# Designing a minibinder for ribonuclease P protein component 4

The target is ribonuclease P protein component 4 from Methanosphaera stadtmanae.

Target sequence: MSRRKRPNWINTIALERMQILFEQAEKEFSKHPERSDRYVKLTRNISTKYNIPLPNYWRGRFCKNCNKFLKPGSNLRVRLSNNTISRKCLECGDLKKVPYTKKN

Starting binder: GVDAIVEEVSELAEAAAELYVESVVRKRMPEDDEDYQDFYDDLLELMLAYNDEPIEAFREDLLEAEAQ

The predicted pose of the binder on its target:
């Protein structure tokens, strides 16, 4: 195991692979959702191993409670009310509510 | 069988990952750099972990085709 800080070019490659995994997770979800779930696990493992925050496009696209890939309108229910966005994972029932203020 | 085909593909994917990692690291540092092996090993570990999922998907596809 290297004791030197990882150079940025290794982190760049890891980020590229996380993006490919996201694209594959979206592509596979309708026919093979279990593969999409495995890609979530792999992406999170890469993020942890290399201490790289997940890119923002992954946020809200997996359930932090059950690790399943989430697709709005399928296994993720998103509802807007006056000042709240609610997001419910239909796989495990996990519900997150966040305030929002409509602007522009 | 399926296991023999998947083993062949897995060996090819591993060899390809090794060639890719060597190509990348050699562009960034000379082979006699004291950290060369550490960076090689770090990137190879990433590429092998990345490869495992498509190989498993390929096995699943072959088993589905065989069951038809």
């Amino acid at each position: 195991m290297s004791r030197r800080k990882r150079p940025n070019w290794i982190n760049t490659i890891a980020l590229e692979r996380m993006q490919i995994l996201f694209e594959q997770a979206e592509k596979e979800f309708s026919k093979h959702p279990e593969r999409s779930d495995r890609y979530v696990k792999l992406t999170r493992n890469i993020s942890t191993k290399y201490n790289i925050p997940l890119p923002n496009y992954w946020r809200g696209r997996f359930c932090k409670n059950c690790n399943k890939f989430l697709k709005p309108g399928s296994n993720l229910r998103v509802r807007l009310s006056n000042n709240t966005i609610s997001r419910k994972c239909l796989e495990c029932g996990d519900l997150k509510k966040v305030p929002y203020t409509k602007k522009n | 069988g399926v296991d023999a085909i998947v083993e062949e593909v897995s060996e090819l994917a591993e060899a390809a990952a090794e060639l890719y990692v060597e190509s990348v690291v050699r562009k960034r540092m000379p082979e006699d750099d004291e950290d060369y092996q550490d960076f090689y090993d770090d990137l190879l570990e990433l590429m092998l972990a990345y490869n495992d999922e498509p190989i498993e998907a390929f096995r699943e596809d072959l088993l589905e085709a065989e069951a038809q």

All structures and binding outcomes here are computed, not measured.

1. Q: In the starting baseline, F39 touches target R4, P7 and I10, L46 sits among target I13, A14, I46 and Y50, E53 pairs with target R38, and E64 grazes target H32. What does F39R/L46Q/E53W/E64T do?

A: It brings a large predicted loss, with no reliable binding pose. Putting polar side chains into two hydrophobic sites is a plausible cause.

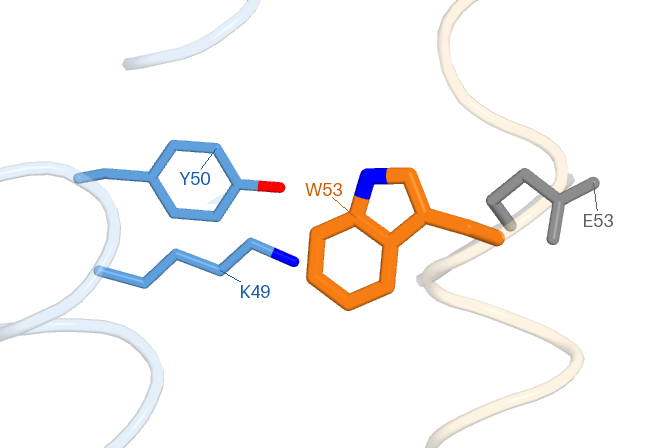
E53W with target K49 and Y50, the old binder overlaid on the new pose (old side chain gray, new orange, target blue). The close-ups each come from a single predicted structure, whose polar contacts are dashed; some don't hold up in repeat predictions, and the text doesn't count them.

2. Q: Binder D35, D42 and E53 form salt bridges with target R4, R6 and R38, respectively. How does D35E/D42Y/E53Y fare?

A: It scores far below the baseline and cannot be placed confidently. Losing two acids probably suits this arginine-rich surface poorly.

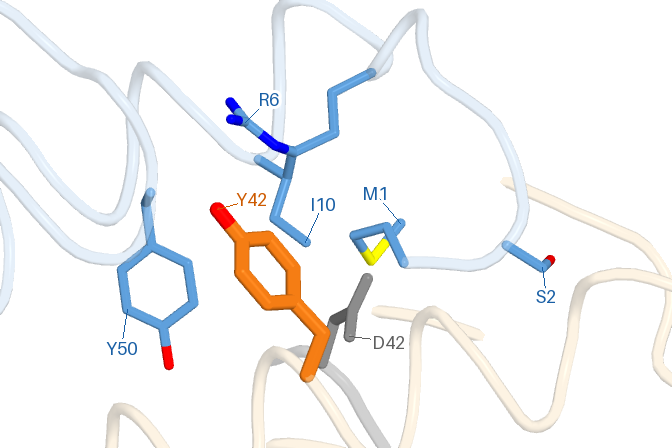
D42Y with target M1, S2, R6, I10 and Y50.

3. Q: Binder R28 rests on target W9, M47 on target R17, and Y50 on target R17, I20 and L21. What about R28H/M47Q/Y50F?

A: A large predicted gain makes this the baseline. H28 and F50 keep the same partners, while Q47 and the binder's unchanged Y20 hydrogen-bond to target R17. Those bonds may help, as may shedding a positive charge near a basic target.

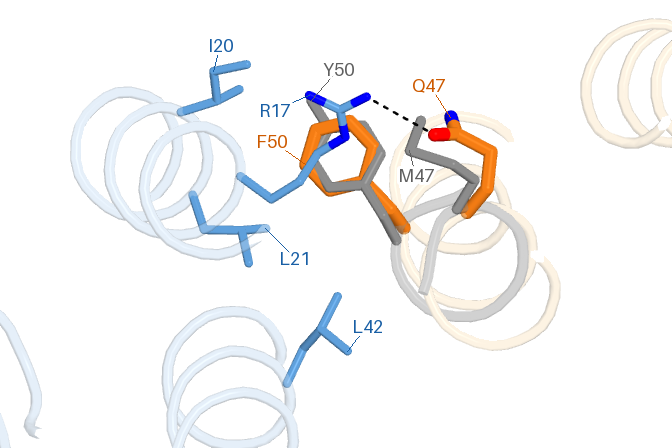
Y50F and M47Q with target R17, I20, L21 and L42.

4. Q: Binder D33 pairs with target R4, E56 skims target R38, and A57 has a backbone hydrogen bond with target R35. What follows from D33E/E56D/A57Y?

A: The calculation strongly disfavors it. E33 loses its partner, yet D56 bridges to target R38 and Y57 lies against target R35, R38 and Y39. These contacts don't explain so large a drop.

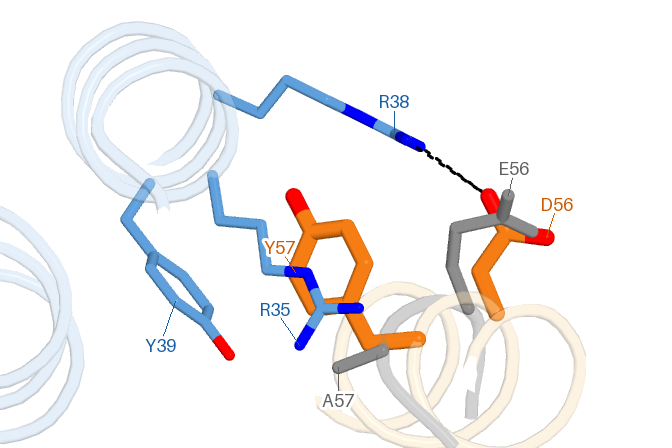
A57Y and E56D with target R35, R38 and Y39.

5. Q: Binder L43 touches target I13, L46 nestles against target A14, I46 and Y50, and D61 pairs with target R35. Where does L43M/L46W/D61Q land?

A: Far below the baseline, without a dependable pose. Tryptophan may be too bulky for the space that binder L46 fills.

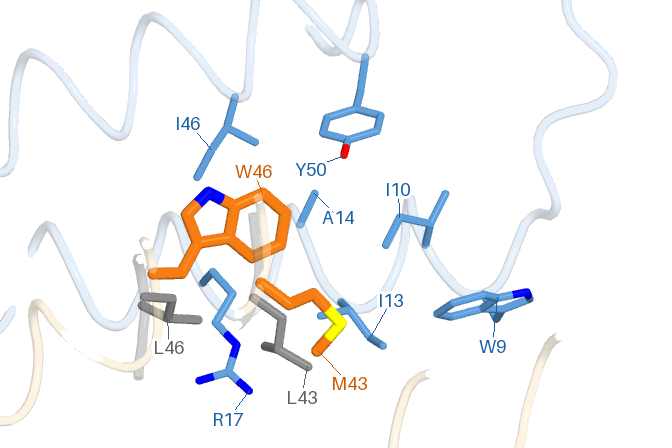
L46W and L43M with target W9, I10, I13, A14, R17, I46 and Y50, the old binder overlaid on the new pose.

6. Q: Binder D35 pairs with target R4, F39 covers target S2, R4, P7 and I10, E56 skims target R38, and A57 meets target R35. What does D35Y/F39D/E56Q/A57D change?

A: It is predicted to be neutral, so the baseline stays. D39 now pairs with target R4 and Y35 leans on it, Q56 touches target R38, and D57 bridges target R35 and R38. Salt bridges lost from binder positions 33, 35 and 60 may offset these additions.

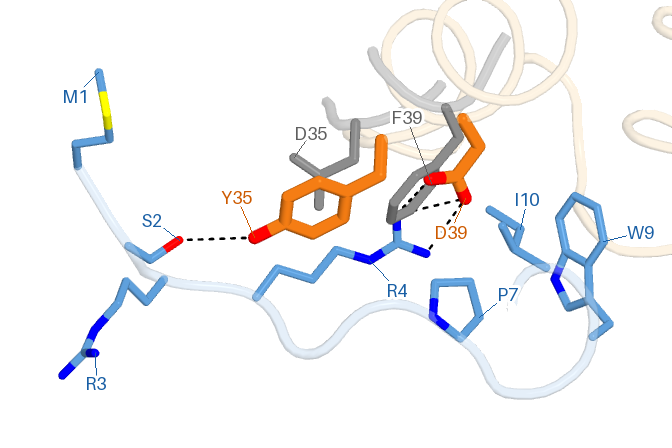
F39D and D35Y with target M1, S2, R3, R4, P7, W9 and I10.

7. Q: Binder E60 pairs with target R35 and R38, while F39 and A57 sit as before. How does F39D/A57D/E60D compare?

A: It gives a slight predicted loss. D39 and D57 form the same salt bridges as in design 6, but D60 hardly reaches target R35. Its shorter side chain may be a small handicap here.

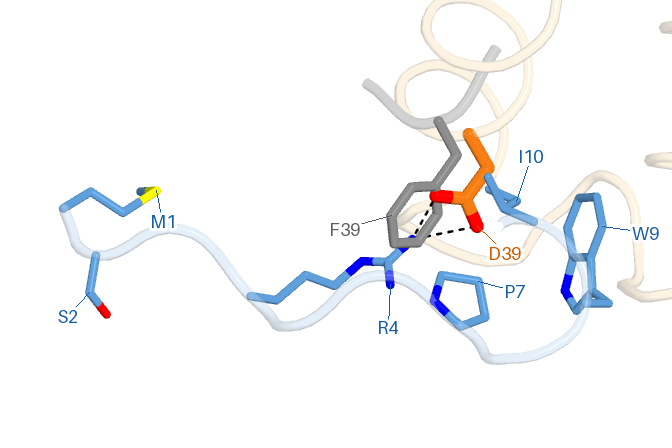
F39D with target M1, S2, R4, P7, W9 and I10.

8. Q: Binder D42 pairs with target R6 and has backbone hydrogen bonds with target K49 and Y50, whereas V25, D38 and E64 only brush the target. What does V25W/D38Y/D42L/E64T do?

A: It is predicted to weaken binding sharply, and no trustworthy pose emerges. As in design 2, losing binder D42 is a suspect, though neither design isolates it.

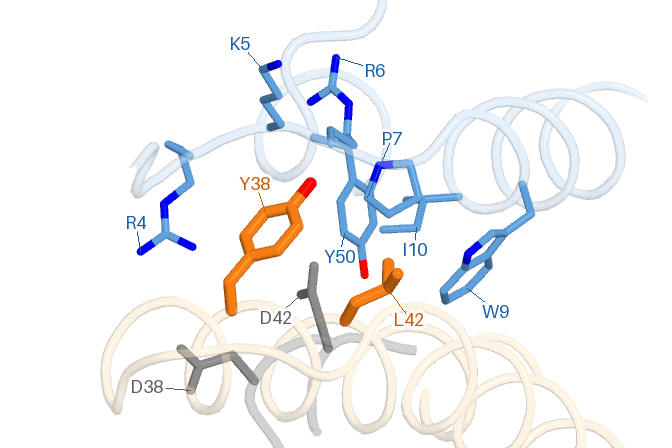
D42L and D38Y with target R4, K5, R6, P7, W9, I10 and Y50.

9. Q: Binder D35 and F39 both contact target R4, and E60 bridges target R35 and R38. What about D35Y/F39D/E60D?

A: It scores below the baseline. Y35 and D39 hold on to target R4, but D60 loses both bridges and remains near the like-charged target E34. Unlike design 7, this binder has no D57 to compensate, which may explain the larger loss.

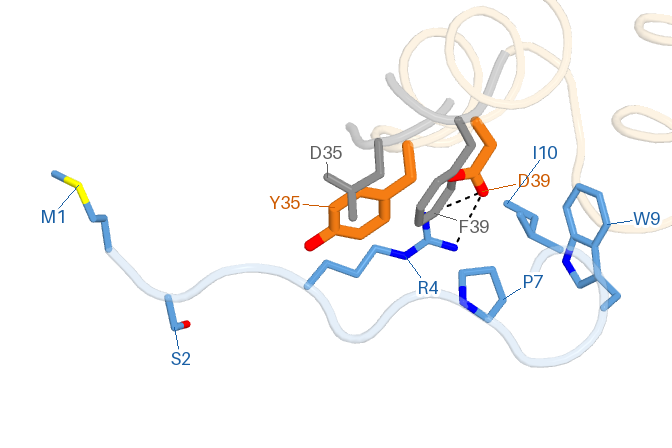
F39D and D35Y with target M1, S2, R4, P7, W9 and I10.

10. Q: Binder Y20 hydrogen-bonds to target R17, D35 and F39 contact target R4, and E56 skims target R38. How does Y20W/D35Y/F39D/E56Q fare?

A: It is predicted to be beneficial and becomes the baseline. W20 settles on target I13, Y35 and D39 engage target R4, and Q56 touches target R38. The new hydrophobic contact may be what separates this from design 6, although the two also differ at binder position 57.

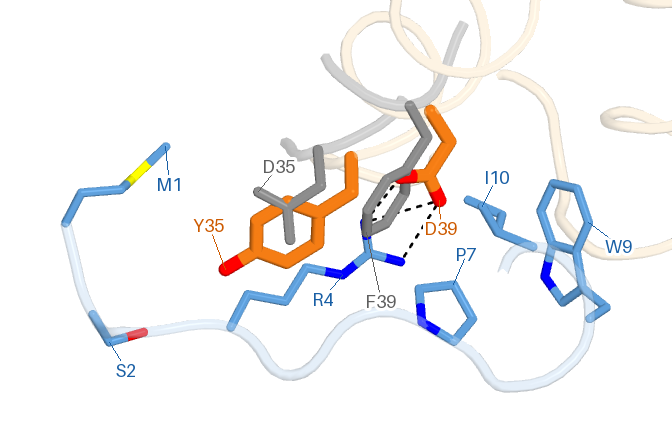
F39D and D35Y with target M1, S2, R4, P7, W9 and I10.

11. Q: Binder E53 pairs with target R38 and touches target Y39, while A13, D33 and E34 make no lasting target contact. What follows from A13S/D33S/E34P/E53V?

A: The calculation disfavors it. V53 keeps target Y39 but gives up the salt bridge. The cost could lie there, or in how the other mutations affect the binder's first helix and loop.

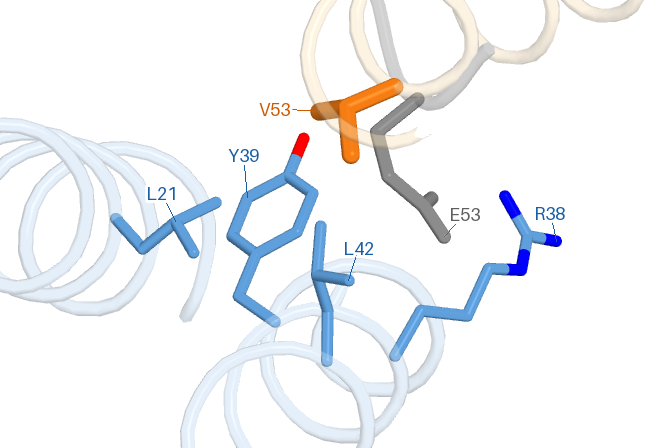
E53V with target L21, R38, Y39 and L42.

12. Q: Binder Y35 leans on target R4, F50 covers target R17, I20 and L21, and E64 grazes target H32. Where does Y35Q/F50W/E64M land?

A: The predicted loss is large. Q35 hydrogen-bonds to target R4 and W50 keeps the same neighbors, but binder W20 loses target I13. The bigger ring at position 50 may disturb the surrounding fit.

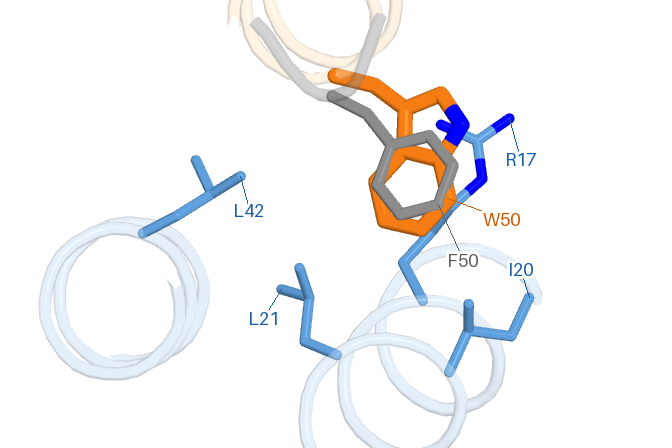
F50W with target R17, I20, L21 and L42.

13. Q: Binder S23 has no steady partner, E45 pairs with target K49, A49 brushes target L42, and E53 contacts target R38 and Y39. What does S23A/E45D/A49P/E53V do?

A: It scores above the baseline and replaces it. D45 keeps the salt bridge, and V53 now reaches target L21 as well as Y39. Valine plausibly suits that hydrophobic patch, but design 11 also carries it, so the accompanying mutations matter.

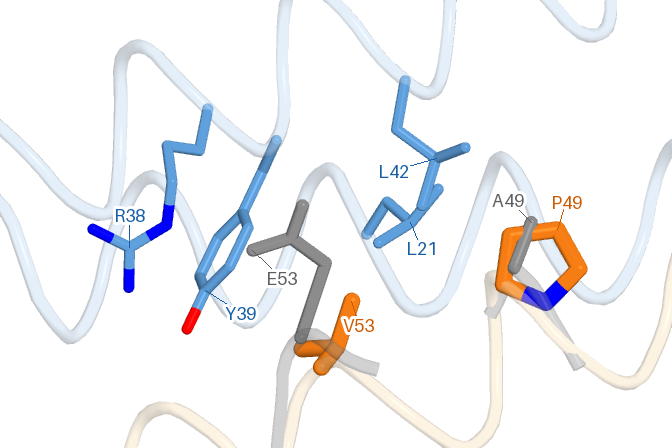
E53V and A49P with target L21, R38, Y39 and L42.

14. Q: Binder V24 touches target W9, D39 pairs with target R4, and Q56 now only skims target R38. How does V24M/D39V/Q56E compare?

A: It is predicted to be strongly deleterious, and its pose is uncertain. Methionine or the branched valine might fit poorly around target W9 and I10, but there are no reliable contacts to confirm this.

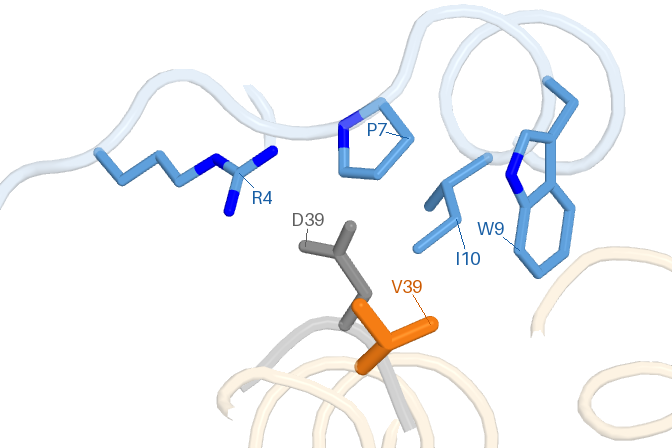
D39V with target R4, P7, W9 and I10.

15. Q: Binder H28 rests on target W9, Y35 and D39 engage target R4, and Q47 hydrogen-bonds to target R17. What about H28N/Y35D/D39A/Q47M?

A: It scores about level with the baseline, which stays. N28 and A39 touch target W9, and M47 loses the hydrogen bond. Binder D35 and E34 now pair with target R4, perhaps standing in for the acid removed at position 39.

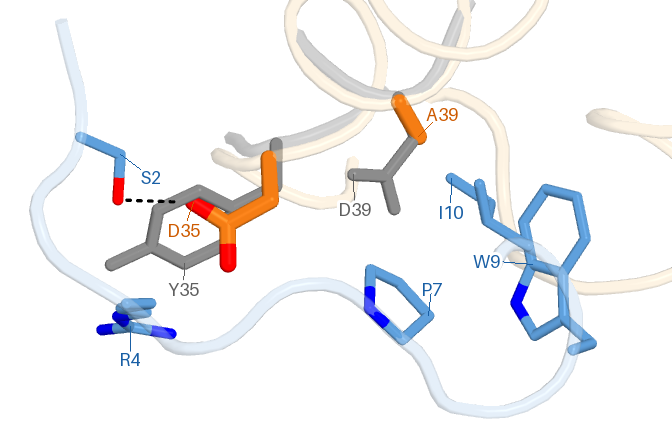
D39A and Y35D with target S2, R4, P7, W9 and I10.

16. Q: Binder P54 has no lasting contact, A57 meets target R35, and E60 bridges target R35 and R38. What does P54F/A57D/E60D change?

A: It is predicted to strengthen binding and is kept. F54 lies against target L21, Q24 and Y39, D57 bridges target R35 and R38, and D60 retains target R38. Filling an unused patch, removing a helix proline and adding an acid could each contribute.

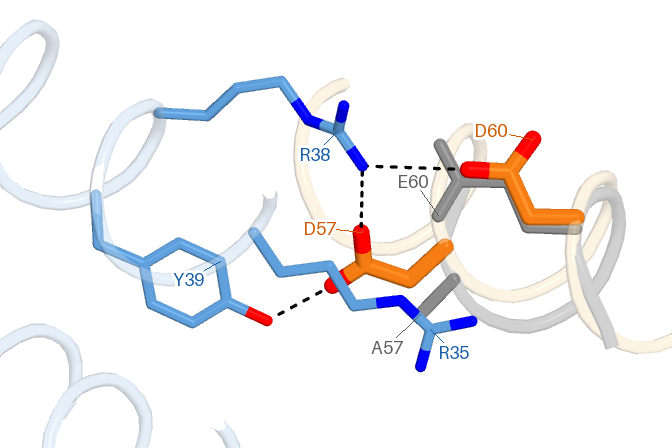
A57D and E60D with target R35, R38 and Y39.

Design 16 is the best overall. It also carries the mutations of designs 3, 10 and 13, and scores far above the start with a confidently predicted interface.

Final binder: GVDAIVEEVSELAEAAAELWVEAVVRKHMPEDDEYYQDDYDDLLDLQLPFNDVFIQDFRDDLLEAEAQ

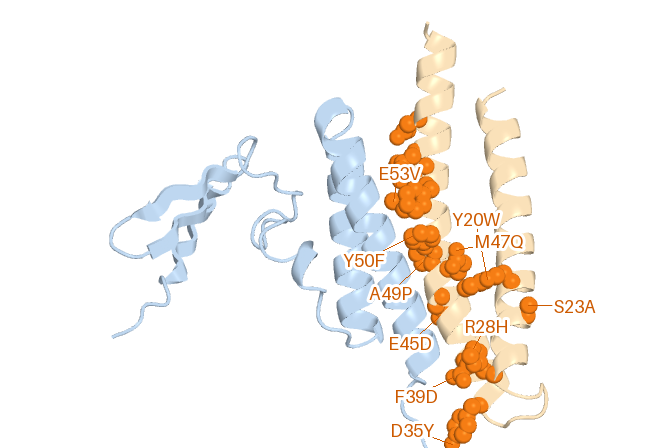
The final complex, with the target pale blue, the binder pale orange and side chains that differ from the start as orange spheres.

For this target, the predictions favor a hydrophobic center, mostly on the binder's second helix. Binder L43 and L46, helped by W20, cover the area around target I13, while binder V24 and H28 meet target W9. Binder F50, V53 and F54 spread over target I20, L21, Y39 and L42, and binder Q47 offers target R17 a polar partner.

Around that center, the predictions favor acids: binder D39 for target R4, D42 for target R6, D45 for target K49, and D57, D60 and D61 for target R35 and R38. The acid serving target R4 can apparently come from several positions.

The disfavored designs suggest avoiding tryptophan at binder positions 46 and 50, glutamine at 46, replacement of D42, and shortening E60 without an acid at 57. Each warning is an inference from mutations made in groups.